# Reshaping a minibinder for a RelE/ParE family toxin

Our target is a type II toxin-antitoxin system RelE/ParE family toxin from an unclassified Sphingopyxis.

Here is its sequence: MTTASRPCGAKSRRASTVARPARSTGTASWNESSAPKAMRNITVRPAAEADIDNAADYTIEQWGIEQARHYIGDIRRAIERLAMDGLRHPKEADVLPGLRRARSGHHFIFYLIDDEQVDVIRVLHERRDATRQLKG

And here is our starting minibinder: NKMSPEKRAKFRRLLIRLLFATIEMKARGESPEEIASLVQDMIQRMRRHGAPPELLEAAEAVREWARQ

Every structure and binding outcome you will meet is a computer prediction, not a measurement.

## Mutant 1

We begin with R12Y and W65Q. Binder Arg12 forms a salt bridge with target Asp57, and binder Trp65 rests against target Arg69. If tested, this mutant should come out behind the start, which remains our working design. The binder sits differently and neither new residue holds a contact, so losing the charge pair, the aromatic packing or both probably matters.

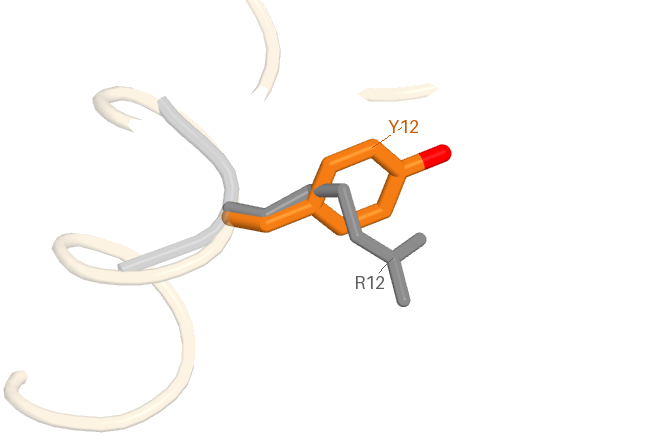
R12Y, with the old side chain gray and the new one orange; target residues, wherever drawn, are blue. Dashes in these pictures mark polar contacts in a single prediction; a bond that most other predictions lack is treated as absent in the text.

## Mutant 2

Next come I23E and V62A. Ile23 grazes target Arg69, Gly73 and Arg76, while Val62 meets target Ile65. Modelled with the target, this is seemingly a much weaker binder. It finds no reliable placement, perhaps because both replacements remove hydrophobic surface.

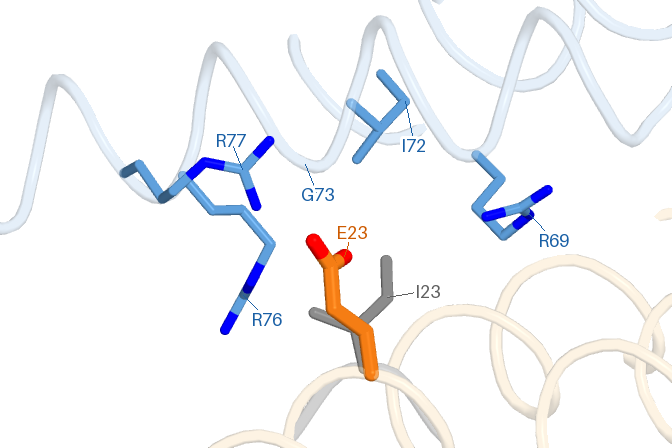
I23E, overlaid near target Arg69, Ile72, Gly73, Arg76 and Arg77.

## Mutant 3

Now I23G removes that same side chain, and A58L enlarges a residue touching target Ile65. With these, the binder is predicted to hold far less tightly. No convincing complex emerges. Glycine may loosen the first helix, or leucine may crowd the interface.

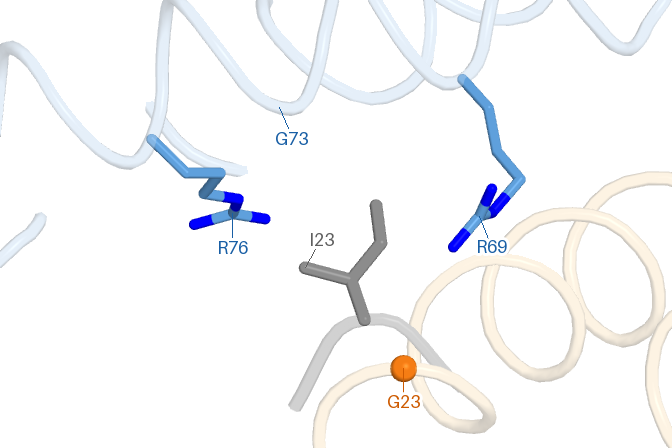
I23G beside target Arg69, Gly73 and Arg76.

## Mutant 4

Here we have R12K, F20V, A27R and W65Y. Arg12 and Trp65 engage target Asp57 and Arg69, Phe20 covers target Ile52, Ala56 and Ile72, and Ala27 has no stable partner. This combination is expected to come out ahead, and becomes our working design.

In a shifted pose, Lys12 bridges target Asp57 and Glu61, and Arg27 lies along target Arg76 and Arg77 to pair with Glu80. Tyr65 keeps target Arg69, Val20 makes only light contact, and Ile23 settles onto target Arg69 and Ile72. The added charge pairs plausibly help, though we cannot single out one replacement.

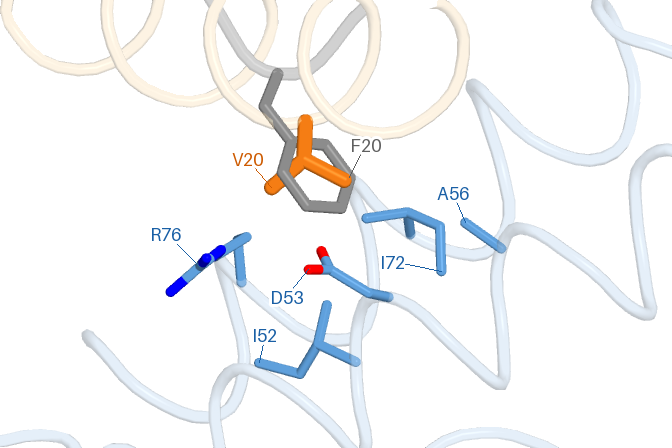
F20V among target Ile52, Asp53, Ala56, Ile72 and Arg76.

## Mutant 5

What about I16A with R28A? Ile16 leans on target Asp53 and Asp57; Arg28 has no lasting target contact. The modelled variant looks much weaker, and its placement is uncertain. Lost packing or a change within the binder could be responsible, but the contacts cannot tell us which.

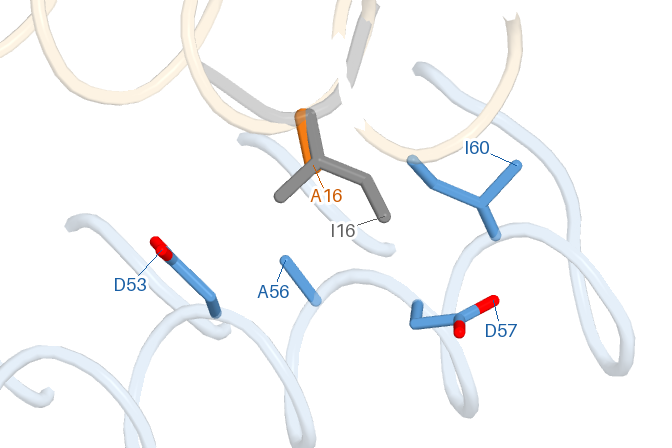
I16A, overlaid near target Asp53, Ala56, Asp57 and Ile60.

## Mutant 6

Take L19F and V20Q. Leu19 nestles against target Ile65, Ala68 and Arg69, and Val20 brushes the patch around target Ala56 and Ile72. With this pair, predicted binding is far looser. The pose changes, leaving both new residues without steady partners. The ring may be too bulky, or glutamine too polar.

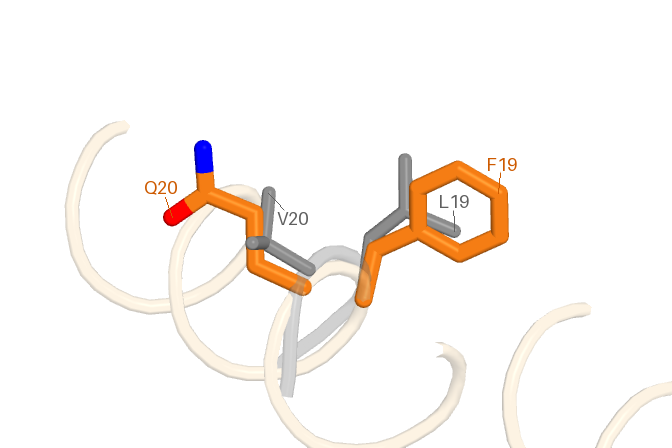
L19F and V20Q, with the old binder superimposed on the mutant.

## Mutant 7

Now consider L15F and R27H. Leu15 touches target Ile65, and Arg27 pairs with target Glu80. In a test, we would expect this mutant to fall far behind. Phe15 retains its partner, but binder Val62 loses target Ile65. His27 meets target Gly73, Arg76 and Arg77 without the salt bridge, a likely cost of a shorter, mostly neutral side chain.

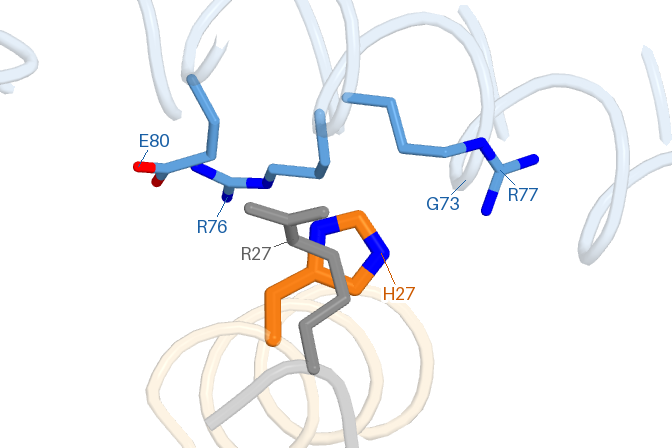
R27H beside target Gly73, Arg76, Arg77 and Glu80.

## Mutant 8

I16N and A58W alter residues that touch target Asp53 and Asp57, and target Ile65, respectively. In the model, this is seemingly a far weaker binder, with no dependable pose. Asparagine is a poor helix former, and tryptophan may not fit where alanine does.

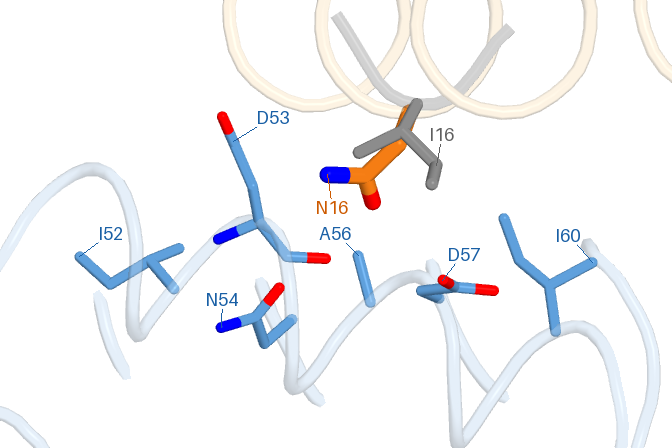
I16N, overlaid near target Asp53, Ala56, Asp57 and Ile60.

## Mutant 9

We turn to E24D and Q40R. Glu24 skims target Arg76, while Gln40, on the second helix, holds no target contact. With these replacements, the binder is predicted to bind more tightly, so we carry both forward.

Asp24 forms a salt bridge with target Arg76, despite the like charge of target Glu49 nearby. The shorter acid may position its charge better. Arg40 has no steady partner, though it could contribute indirectly.

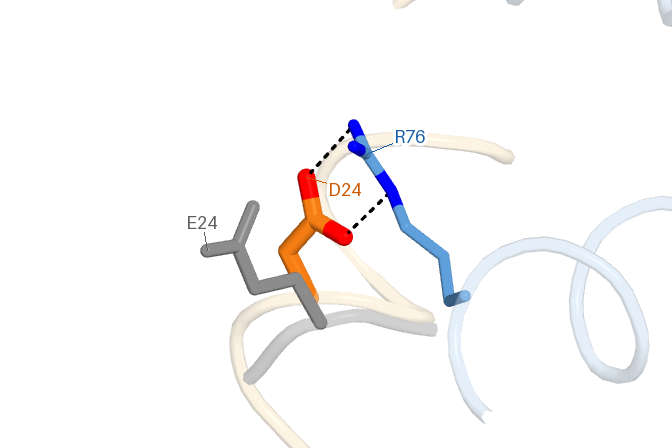
E24D beside target Arg76.

## Mutant 10

Next are L19I and R27A. Leu19 contacts target Ala68 and Arg69; Arg27 contacts target Arg77 and Glu80. If tested, this pair should trail the working design badly. The model cannot place it reliably. Alanine cannot make the salt bridge, and isoleucine, branching nearer the backbone, may fit poorly.

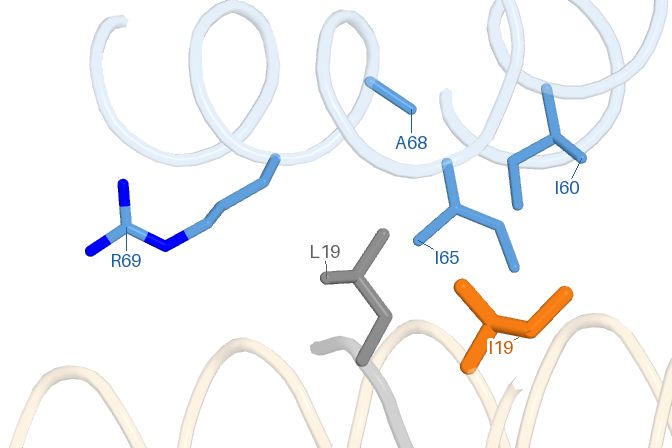
L19I among target Ile60, Ile65, Ala68 and Arg69.

## Mutant 11

A58M and V62W enlarge two third-helix residues resting on target Ile65. The computed complex suggests a much weaker binder. Met58 reaches target Ile60, and Trp62 meets target Ile65 and Arg69, but binder Leu15 and Leu19 lose their packing. The extra bulk probably props the first helix away.

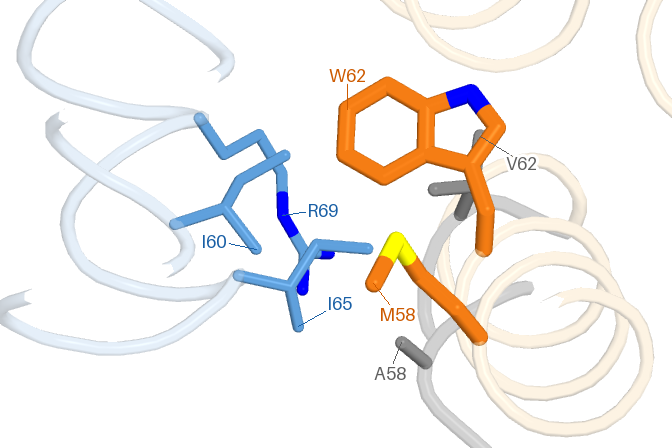
V62W and A58M with target Ile60, Ile65 and Arg69.

## Mutant 12

Now we combine L15S, I16Y, I23Y and D24Y. The old residues touch target Ile65; Asp53 and Asp57; Ile72, Gly73 and Arg76; and Arg76, respectively. With these changes, predicted binding is far less tight, and no clear pose remains. Three tyrosines may overcrowd a face that also gives up a leucine and an acid.

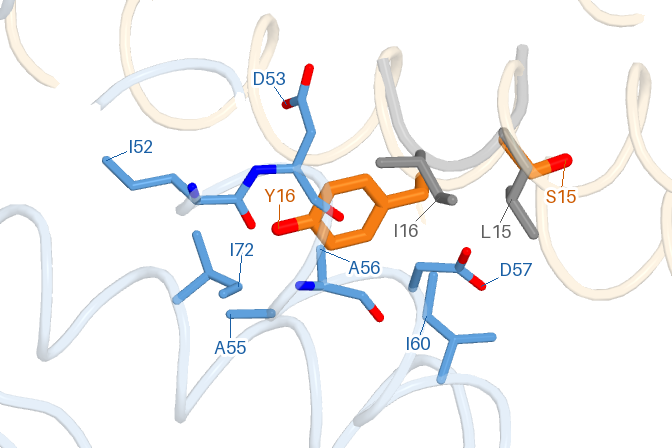
I16Y and L15S, overlaid near target Asp53, Ala56, Asp57 and Ile60.

## Mutant 13

Consider K12L and L19S. Lys12 bridges target Asp57 and Glu61, and Leu19 sits against target Ala68 and Arg69. This mutant is expected to finish far behind. Its position is unresolved, plausibly because leucine cannot pair with acids and serine offers little hydrophobic surface.

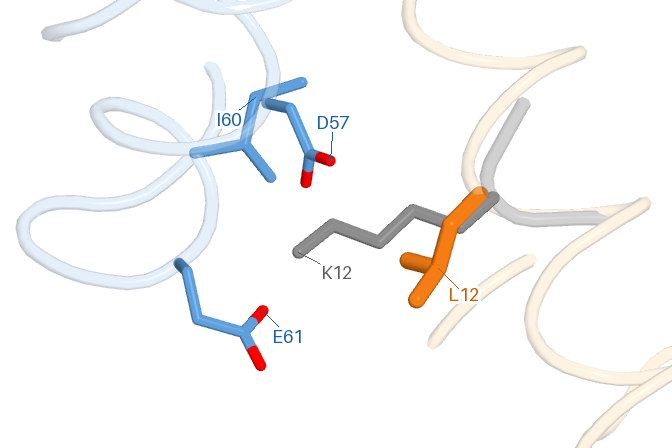
K12L, overlaid near target Asp57, Ile60 and Glu61.

## Mutant 14

Here L19I comes with D24E, changing the residues that face target Ala68 and Arg69, and target Arg76. As modelled, the variant seems a far weaker binder, without a trustworthy placement. Earlier working designs accommodate Glu24, so suspicion falls on isoleucine's shape, although it is not tested alone.

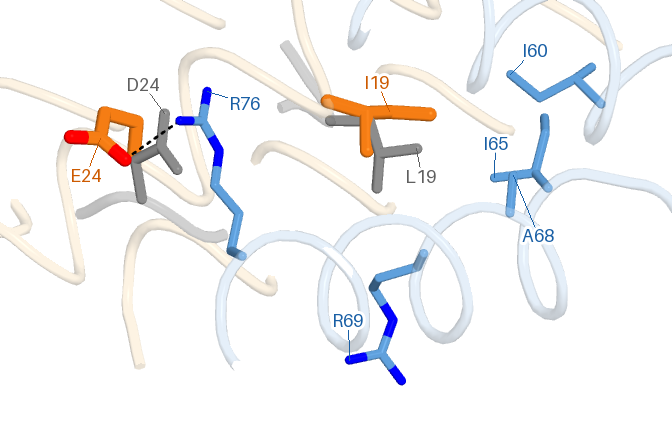
L19I and D24E with target Ile60, Ile65, Ala68, Arg69 and Arg76.

## Mutant 15

What about V20S and D24W? Val20 lightly touches the patch around target Ile52, and Asp24 pairs with target Arg76. With both replaced, the binder is predicted to bind less tightly. Ser20 just grazes target Asp53 and Arg76, and Trp24 brushes target Glu80. The missing salt bridge is one likely cause.

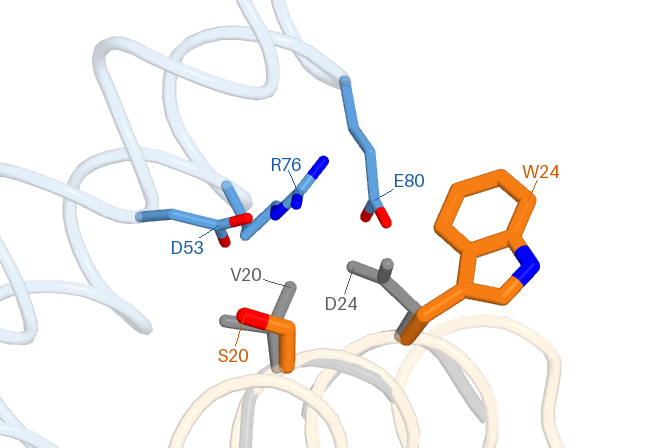
D24W and V20S, superimposed near target Asp53, Arg76 and Glu80.

## Mutant 16

Next come I23R and R27Y. Ile23 lies on target Ile72, Gly73 and Arg76, and Arg27 reaches target Glu80. If tested, this mutant should land far behind. The binder moves, and neither new residue keeps a contact. The target's arginines may repel Arg23, while tyrosine cannot supply the lost charge pair.

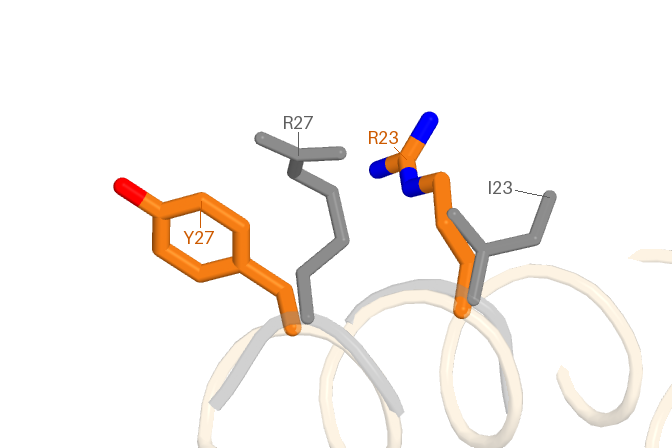
I23R and R27Y, with the old binder superimposed on the mutant.

## Mutant 17

Now I16A is paired with Q68E. Ile16 touches target Asp53 and Asp57, and Gln68, at the binder's tip, has no stable partner. Modelled with the target, this is seemingly a much stronger binder, and becomes our working design.

Ala16 tucks against target Ala56 and Asp57, and Glu68 bridges to target Arg69. Binder Leu15 trades target Ile65 for Ile60, which binder Leu19 also reaches, and binder Ala61 gains target Ile65. Some packing on target Arg76 is lost. Closer seating and the new charge pair may both help. Recall that I16A fares badly in mutant 5, so its effect seems to depend on the surrounding sequence.

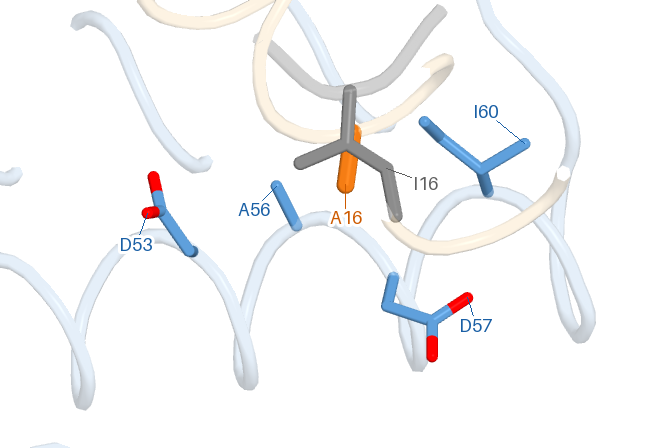
I16A beside target Asp53, Ala56, Asp57 and Ile60.

## Mutant 18

Take L19I with Y65M. Leu19 contacts target Ile60, Ala68 and Arg69, and binder Tyr65 lies against that same arginine. With this pair, computed binding is far looser. Ile19 meets target Ile60, Ile65 and Arg69 but misses Ala68, while Met65 touches target Ile65, Glu66 and Arg69. Binder Lys12 loses target Asp57, and binder Lys26 approaches the like-charged target Arg69. Altered packing may be disturbing the wider interface.

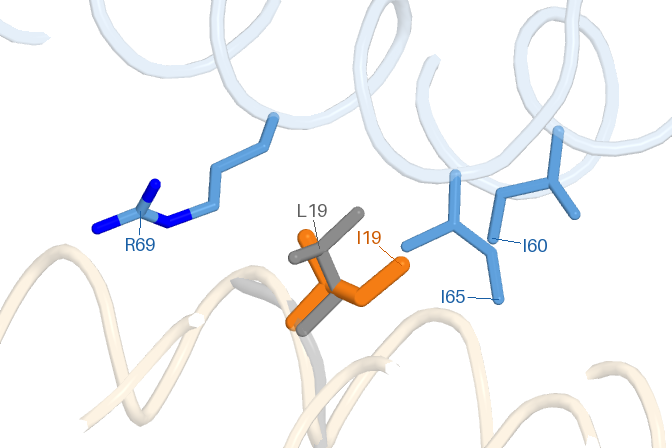
L19I, superimposed near target Ile60, Ile65 and Arg69.

## What this target wants

Our best design is mutant 17, predicted to bind far better than the start. It carries R12K, I16A, F20V, E24D, A27R, Q40R, W65Y and Q68E.

Here is its sequence: NKMSPEKRAKFKRLLARLLVATIDMKRRGESPEEIASLVRDMIQRMRRHGAPPELLEAAEAVREYARE

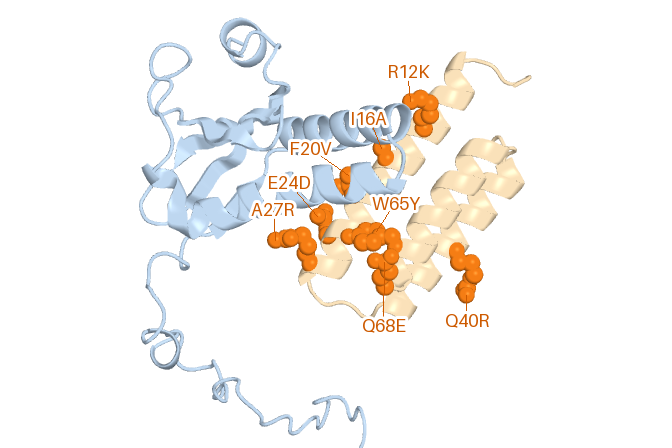
The final complex, with the target pale blue, the binder pale orange and side chains changed from the start as orange spheres.

The predictions favor a hydrophobic center of modestly sized side chains. On the binder's first helix, Leu15, Ala16, Leu19, Val20 and Ile23 cover target Ile52, Ala56, Ile60, Ala68 and Ile72. On its third, Ala58, Ala61 and Val62 surround target Ile65, while Tyr65 lays an aromatic ring against target Arg69.

Around that center, they favor complementary charges: binder Lys12 for target Asp57 and Glu61, and likewise Arg17 for Asp53, Asp24 for Arg76, Arg27 for Glu80, and Glu68 for Arg69.

They disfavor bulk at binder positions 58 and 62, losing the charges at 12, 24 and 27, and every replacement tried for Leu19 or Ile23, even leucine to isoleucine. Because the replacements always come in groups, take each preference as an inference from their combined effects.